# Shaping a nanobody against a PqqD family chaperone

A tyrosine on one of the target's strands offers a binder both an aromatic ring to lean against and a partner for hydrogen bonds. The target is a lasso peptide biosynthesis PqqD family chaperone from Amycolatopsis anabasis, and the binder is a 123-residue nanobody. Every structure and binding outcome here comes from computation, not experiment.

Target sequence: MSPHLRPDIATTHTEHGTVLLDGRTGRYYQLNPTGTRILHALESGHTPAQIATQLADLHHLDPDRARRDVDAITTRLHTANLLEDP

Starting nanobody: QVQLVESGGGLVQAGGSLRLSCAASESISSFIFIGWFRQAPGPEREFVATIEISNGNTYYRNSVKGRFTISRDNAKNTVYLQMNNMKPEDTAVYYCAALGLYSEPGDDGWTYWGQGTQVTVSS

This is the structural model for those sequences.
């Protein structure tokens, strides 16, 4: 159910978040600390809905805003062709 | 100010080999990735290969995989591109590039670039 990064995506932690490098094209993408948290939760098998609930609870966010942020990260990863197909 | 200096370019016959060097003016451990791009006559610059500095993992454009090998020598702050079984399609200006730890959000380019070295593969 949860999306997964392609195996040829390099993932590197920095003090400002995470850098994802596409090993086929050399394009890179940066995630801020919130995006990094979302990515880790996705890779740990959490669903977007579960992640949104966790973020809304932890940071006292509007649940709709938390879900939009999770969906935006997932869409960005998909649009950038960083995810394996289901 | 970080400087990357390429060397080793030149003319080679198809099927031949060249080794490019990229010397950095400071420790390469300050980079996340260092690698190579190339630009043929035309608008497109294309990725060739990179090495992830923290773990040594390497990544290659599909068309060069098995023919090109990227490696590093941390003591010399140098990255190498061994290019074997070269083809006319490999003809390009080759640029060393590095992605630093401190990149601005929204940037879509690598942080540091060399001036390039010409590689020409004749038939």
């Amino acid at each position: 159910m949860s999306p997964h990064l392609r195996p040829d995506i390099a993932t590197t932690h920095t003090e400002h978040g995470t850098v994802l490098l596409d090993g086929r094209t050399g394009r890179y993408y940066q995630l801020n600390p919130t995006g990094t948290r979302i990515l880790h939760a996705l890779e740990s098998g959490h669903t977007p809905a579960q992640i949104a609930t966790q973020l809304a609870d932890l940071h006292h966010l509007d649940p709709d805003r938390a879900r939009r942020d999770v969906d935006a990260i997932t869409t960005r990863l998909h649009t950038a062709n960083l995810l394996e197909d289901p | 100010q970080v400087q990357l200096v390429e060397s080793g370019g030149g003319l080679v016959q198809a099927g031949g080999s060249l080794r490019l060097s990229c010397a950095a003016s400071e420790s390469i451990s300050s980079f996340i990735f260092i690698g190579w791009f190339r630009q043929a006559p035309g608008p497109e610059r294309e990725f060739v290969a990179t090495i992830e500095i923290s773990n040594g993992n390497t990544y290659y454009r599909n068309s060069v995989k098995g023919r090109f090998t990227i490696s590093r020598d941390n003591a010399k702050n140098t990255v190498y591109l061994q290019m074997n079984n070269m083809k006319p399609e490999d003809t390009a200006v080759y640029y060393c590039a590095a992605l630093g730890l401190y990149s601005e959000p929204g940037d879509d380019g690598w942080t540091y670039w060399g001036q390039g070295t010409q590689v020409t593969v004749s038939s």

Numbering runs sequentially along each chain and follows no antibody scheme. The tyrosine is target Y28, which meets CDR3, the nanobody's third binding loop. CDR1 and CDR2 lie around target A10 and T12, while framework F47 rests on target R24, T25 and G26. Each variant is made from the working design, the best so far, and compared with it.

## The strands bearing target L21, Y28 and Q30

Problem: Binder D108, in CDR3, only grazes target Y28. Before D108L goes on the order sheet, is it predicted to hurt binding?

Solution: Yes, predicted binding suffers, and D108 stays. The variant has no reliable modelled placement, so contacts cannot explain the loss.

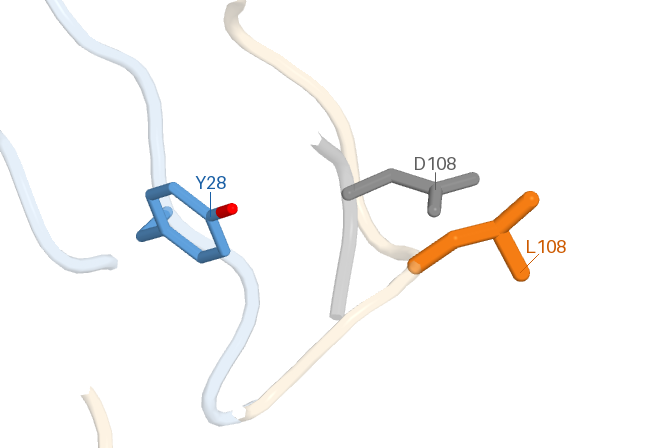
D108L beside target Y28, with the old side chain gray, the new one orange and the target blue. The close-ups each come from a single predicted structure, whose polar contacts are dashed; the discussion ignores those that don't recur across predictions.

Problem: Binder T50, in CDR2, just brushes target L21. Would T50L strengthen the modelled grip?

Solution: No, it weakens the predicted grip, and T50 stays. No dependable pose emerges; perhaps leucine is too large for the space.

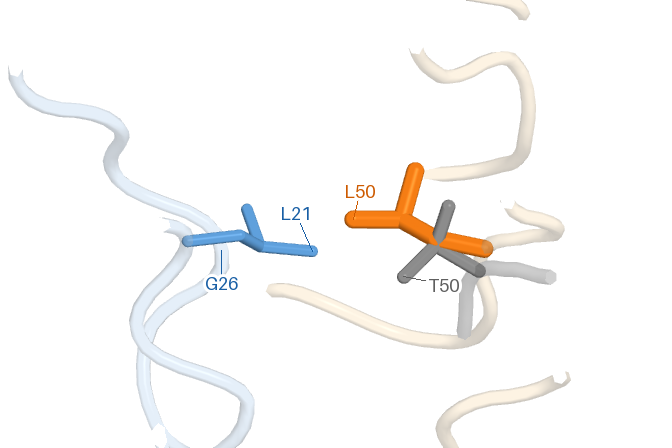
T50L with target L21 and G26.

Problem: Binder S103, in CDR3, scarcely reaches target Y28 and Q30. Does S103L make a better predicted binder?

Solution: Yes, a far better one in the model, and this becomes the working design. L103 lies against both target residues, and backbone hydrogen bonds appear from binder D107 to target Q30 and from binder D108 to target Y28. Leucine probably covers surface that serine leaves bare, helping the loop settle along the strand.

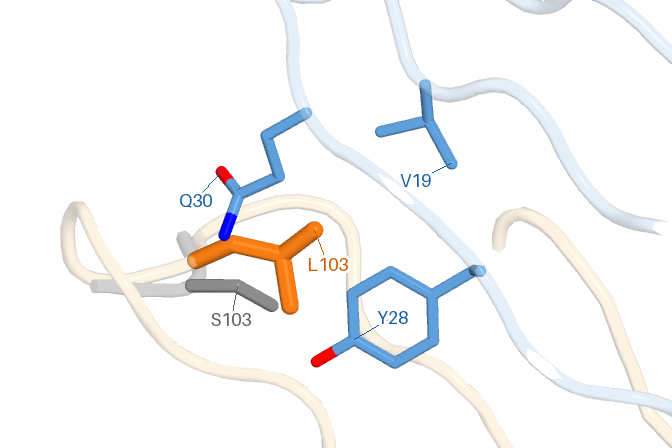
S103L with target V19, Y28 and Q30.

## Across the sheet, from target T12 to Q30

Problem: Binder I32 rests on target T12, to which binder E52 hydrogen-bonds. Binder G109 has a backbone hydrogen bond to target Y28, and binder W110 covers target L21 and Y28 while bonding to the backbone of G26. Could I32L/E52N/G109N/W110Y weaken the predicted interaction?

Solution: Unlikely; it is expected to strengthen it, and all four mutations carry forward. L32 spans target T12 and T14, N52 bonds to the backbone of target T11, and N109 keeps the backbone bond. Y110 keeps the bond to target G26 and lies against G26 and Y28. Binder F33 also reaches target T12, though binder D108 loses its backbone bond. The fit around the target's threonines may improve, but no single mutation can take the credit.

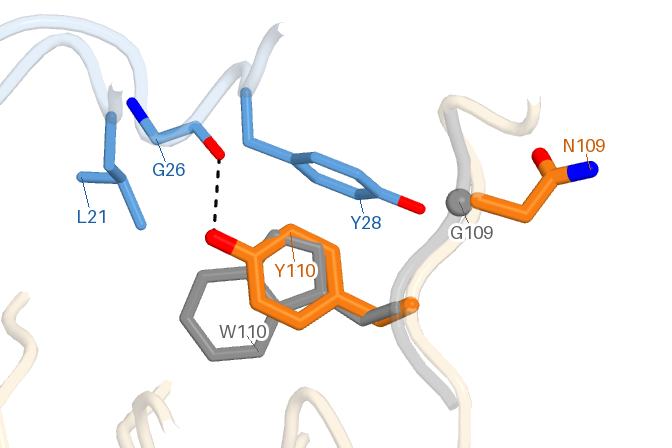
W110Y and G109N with target L21, G26 and Y28.

Problem: Binder D108 again only skims target Y28. Estimate whether D108G improves, impairs or maintains binding.

Solution: It likely impairs predicted binding severely, and is dropped. The model finds no convincing complex. Since leucine also fares poorly here, aspartate may help shape the loop despite its slight contact.

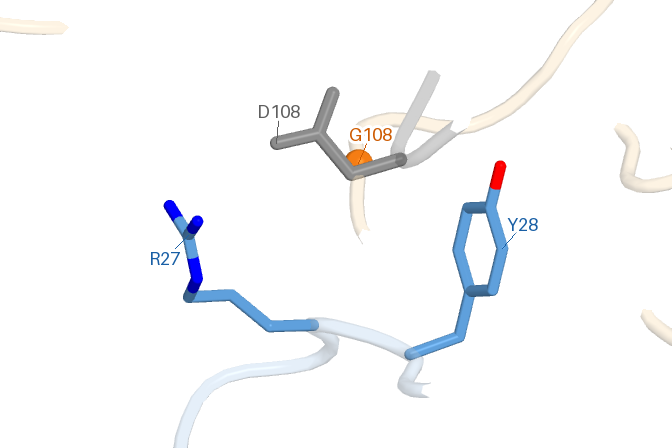
D108G with target R27 and Y28.

Problem: Binder Y59 covers target D8, A10 and G23. Binder D107 has backbone bonds to target Y28 and Q30, binder D108 grazes Y28, and binder Y110 engages target G26 and Y28. Before ordering Y59T/D107H/D108S/Y110W, should we expect it to hurt binding?

Solution: Yes, predicted binding suffers greatly, and the working design stands. No trustworthy pose remains. Tryptophan is tolerated at 110 in earlier designs, so suspicion leans toward the other mutations, without isolating any.

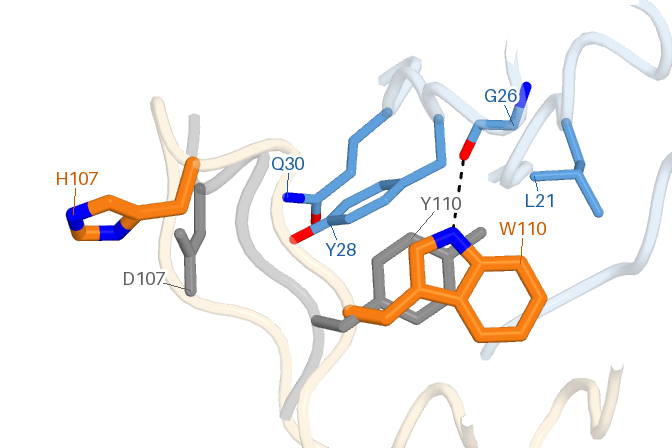
Y110W and D107H with target L21, G26, Y28 and Q30.

Problem: Binder F33 sits on target A10, T12 and L21. Binder E104 and D107 have backbone bonds to target Q30, D107 also to Y28, and binder Y110 meets target G26 and Y28. Would F33M/E104K/D107F/Y110T strengthen the modelled grip?

Solution: No, the predicted grip is much weaker, and the variant is discarded. Its placement is uncertain. Losing the rings at 33 and 110 could remove important packing, though the charge changes may matter too.

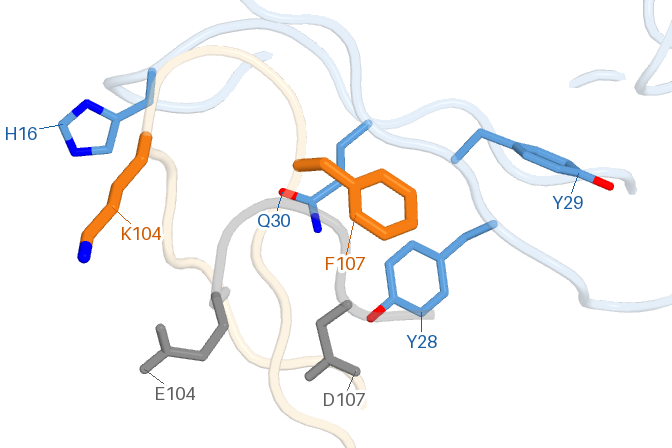
D107F and E104K, laid onto the earlier design's pose, with target H16, Y28, Y29 and Q30.

Problem: Binder N52 bonds to the backbone of target T11, while binder N55 has no lasting contact. Binder E104 and N109 make backbone bonds to target Q30 and Y28, respectively. Does N52V/N55D/E104R/N109E make a better predicted binder?

Solution: No, it is computed to be about the same, so the working design stays. V52 merely brushes target A10 and L21, and D55 remains out of steady contact. Binder F33 trades target A10 for V19, and binder L32 loses target T12. R104 and E109 keep the backbone bonds, plausibly because main-chain bonding can survive a change of side-chain charge.

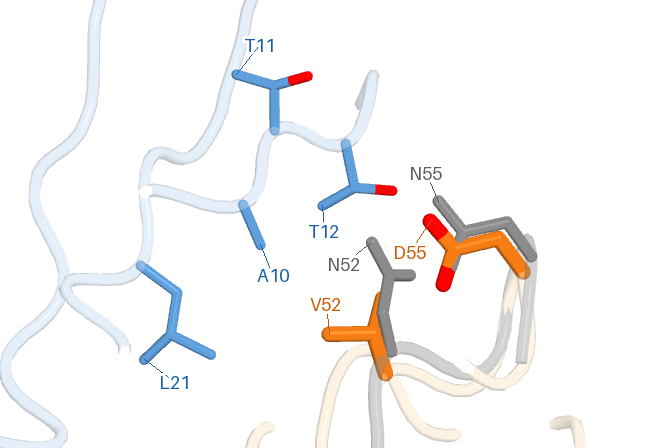
N52V and N55D with target A10, T11, T12 and L21.

## The edges of CDR3

Problem: Binder Y102 makes only glancing contact with target E15. Could Y102D weaken the predicted interaction?

Solution: Unlikely; the model favors it, and it joins the working design. D102 has no steady target contact, but binder P105 now rests on target H16, and binder D108 regains its backbone bond to target Y28. The benefit seems indirect, perhaps through a shift in loop shape.

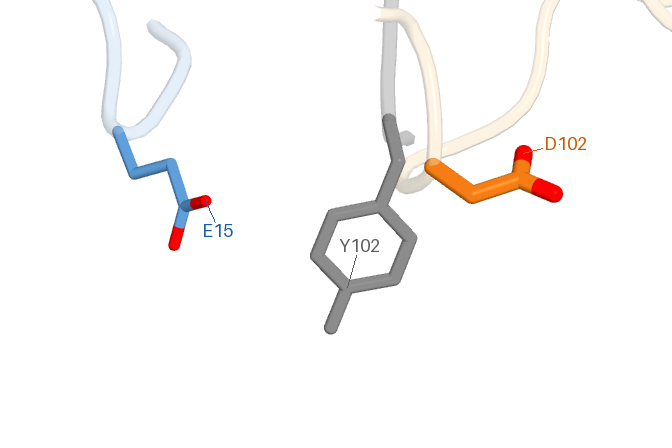
Y102D with target E15.

Problem: Binder T111 has no persistent contact with the target. Estimate whether T111S improves, impairs or maintains binding.

Solution: It likely maintains predicted binding, and T111 stays. Serine makes no steady contact either, so the lost methyl group probably matters little.

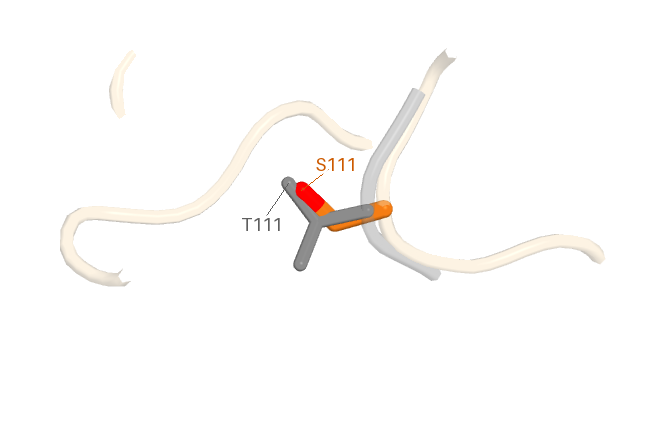
T111S, with no target residue near enough to draw.

## CDR3 over target Y28 and Q30

Problem: Binder T50 now rests on target L21, and binder L103 on target Y28 and Q30. Binder G106 grazes Q30, and binder N109 has a backbone bond to Y28. Before T50F/L103T/G106S/N109I is ordered, is it expected to hurt binding?

Solution: Yes, predicted binding falls sharply, and none of it is kept. F50 still meets target L21, and I109 lies on target V19, Y28 and Q30, but T103 and S106 make no steady contact. Binder S54 and D107 gain hydrogen bonds to target T12 and H16, respectively, while binder Y59, E104 and P105 lose their respective links to target G23, Q30 and H16. Shortening 103 and enlarging 50 may cost more than the new contacts repay.

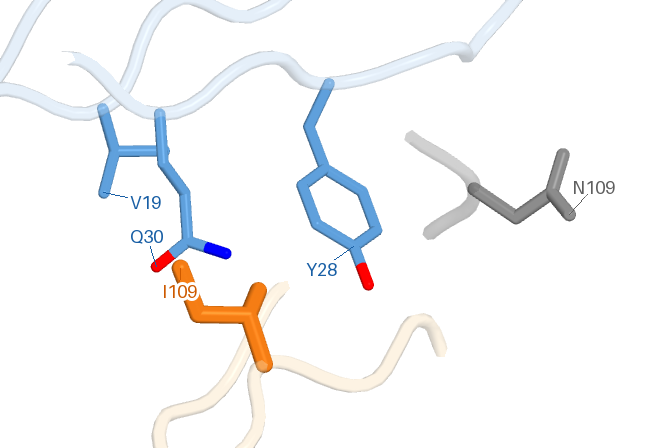
N109I with target V19, Y28 and Q30, the old binder laid onto the new pose.

Problem: Binder L103 lies against target Y28 and Q30. Would L103S alone strengthen the modelled grip?

Solution: No, it greatly weakens the predicted grip, and L103 stays. Serine hardly reaches either residue, and binder P105 leaves target H16, although binder L32 gains target V19. This reversal supports the idea that leucine's nonpolar bulk anchors the loop.

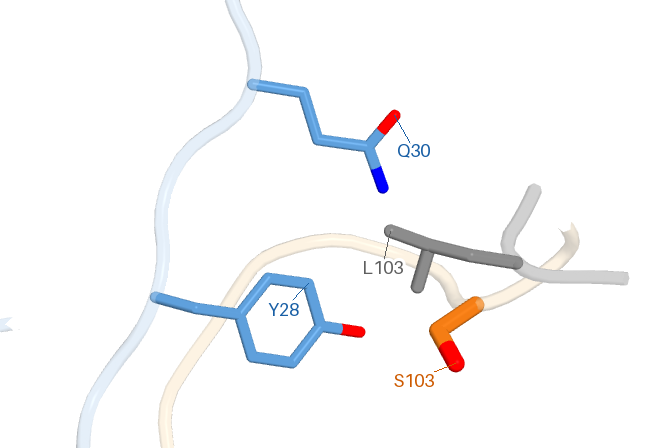
L103S with target Y28 and Q30, the old binder laid onto the new pose.

Problem: Binder L99, in CDR3, presses against target Y28. Does L99F make a better predicted binder?

Solution: No, a far worse one by computation, so L99 stays. The nanobody cannot be placed with confidence. A rigid phenyl ring may crowd a space that suits leucine, even with an aromatic partner nearby.

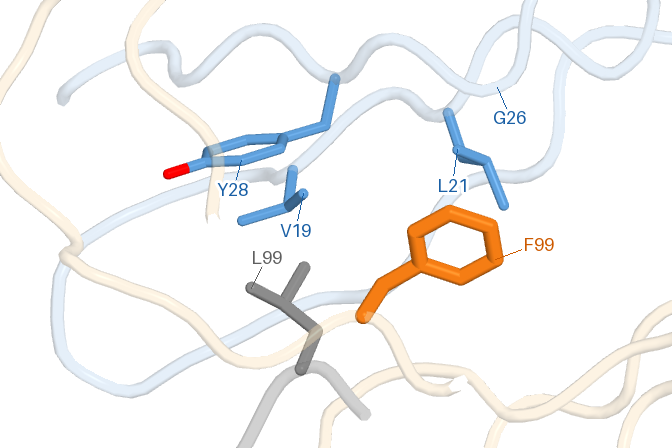
L99F with target V19, L21, G26 and Y28.

## The face around target T12, L21 and G26

Problem: Binder L32 touches target T12 and T14, binder L103 covers target Y28 and Q30, binder P105 meets target H16, and binder G106 brushes Q30. Could L32Y/L103I/P105I/G106E weaken the predicted interaction?

Solution: Yes, it is expected to weaken it greatly, and the working design stands. With no reliable pose, the cause is unclear. Tyrosine may be too bulky at 32, or replacing rigid proline and flexible glycine may distort CDR3.

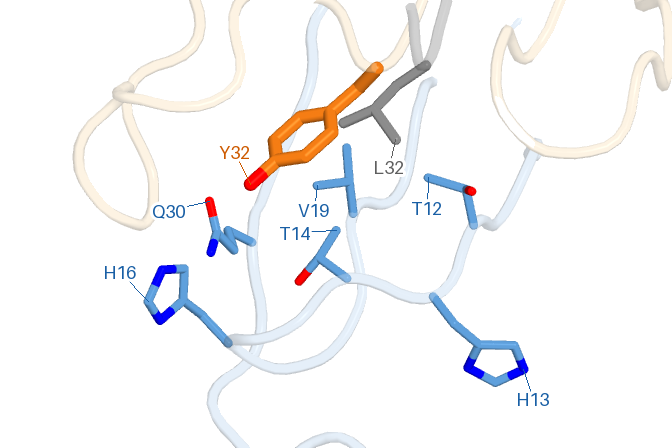
L32Y with target T12, H13, T14, H16, V19 and Q30.

Problem: Binder T50 sits against target L21, a fuller contact than in the starting design. Estimate whether T50L improves, impairs or maintains binding in this setting.

Solution: It likely impairs predicted binding severely, and T50 stays. L50 still meets L21, but binder L32 loses target T14, binder N52 loses its bond to target T11, and binder Y59 loses target D8. The larger side chain probably props its neighbors away from the target.

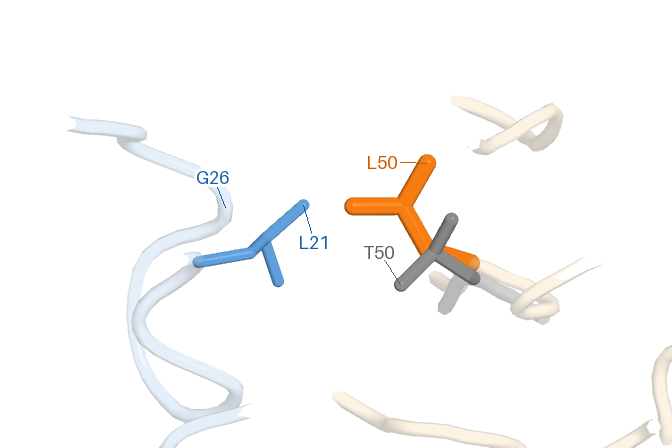
T50L beside target L21 and G26.

Problem: Binder F33 covers target A10, T12 and L21, and binder N52 bonds to target T11. Binder E104 has a backbone bond to target Q30, and binder Y110 engages target G26 and Y28. Before F33R/N52D/E104D/Y110T goes on order, is it predicted to hurt binding?

Solution: Yes, modelled binding suffers badly, and the variant is set aside. No credible complex emerges. Charged arginine would plausibly sit poorly on this largely nonpolar patch, but its effect cannot be separated from the others.

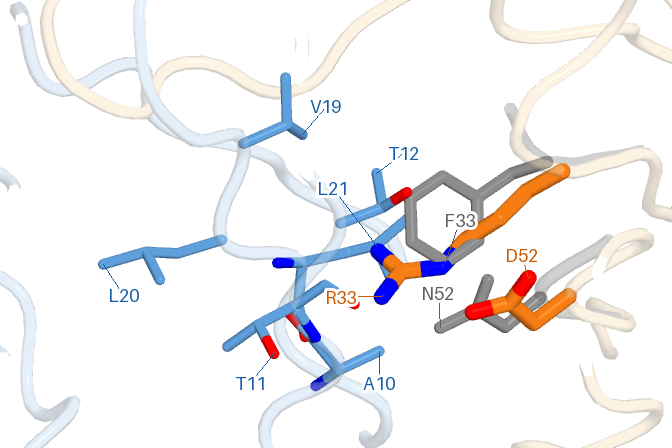
F33R and N52D, laid onto the earlier design's pose, with target A10, T11, T12 and L21.

Problem: Binder L32, in CDR1, spans target T12 and T14. Would L32V strengthen the modelled grip?

Solution: No, the predicted grip is far weaker, and L32 stays. Valine reaches only T12, binder F33 loses that same threonine, and binder N52 loses its bond to target T11. Leucine's extra length appears to help seat this whole side of the interface.

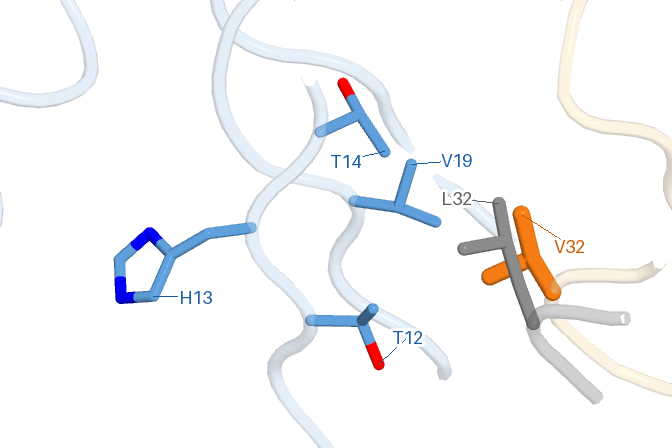
L32V with target T12, H13, T14 and V19.

Problem: Binder Y110 hydrogen-bonds to the backbone of target G26 and lies against G26 and Y28. Does Y110I make a better predicted binder?

Solution: No, a much worse one in the model, and Y110 stays. The variant has no dependable pose. Tyrosine and tryptophan both pair a ring with a hydrogen-bond donor, and isoleucine's lack of either may explain the loss.

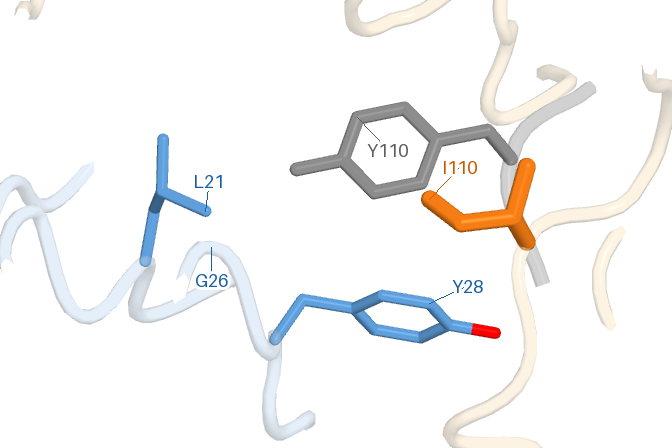
Y110I with target L21, G26 and Y28.

## The whole interface

The best design carries I32L/E52N/Y102D/S103L/G109N/W110Y. It is predicted to bind far better than the start, with a confidently modelled interface.

Final nanobody: QVQLVESGGGLVQAGGSLRLSCAASESISSFLFIGWFRQAPGPEREFVATINISNGNTYYRNSVKGRFTISRDNAKNTVYLQMNNMKPEDTAVYYCAALGLDLEPGDDNYTYWGQGTQVTVSS

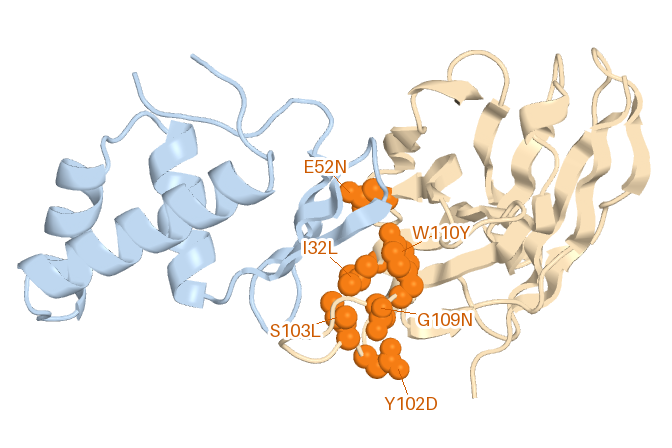
The final complex, with the target pale blue, the binder pale orange and side chains that differ from the start as orange spheres.

The predictions favor a CDR3 that combines packing and backbone hydrogen bonds along target Y28 and Q30. Leucine at binder 103 gives the clearest gain, supported by leucine at 99 and a hydrogen-bonding aromatic at 110 that reaches target G26. Binder 104 and 107 through 109 supply the backbone bonds. Aspartate is favored at 102 and 108, possibly for loop shape.

Around target A10, T12, T14 and L21, the predictions favor leucine at binder 32 and a small threonine at 50. Binder F33, F47 and Y59 add aromatic packing, though none is tested alone. Binder 52, 55, 104 and 109 tolerate one combined change, and 111 accepts serine. The models argue against enlarging 50 or 99, shortening 32 or 103, replacing D108, or removing the ring at 110.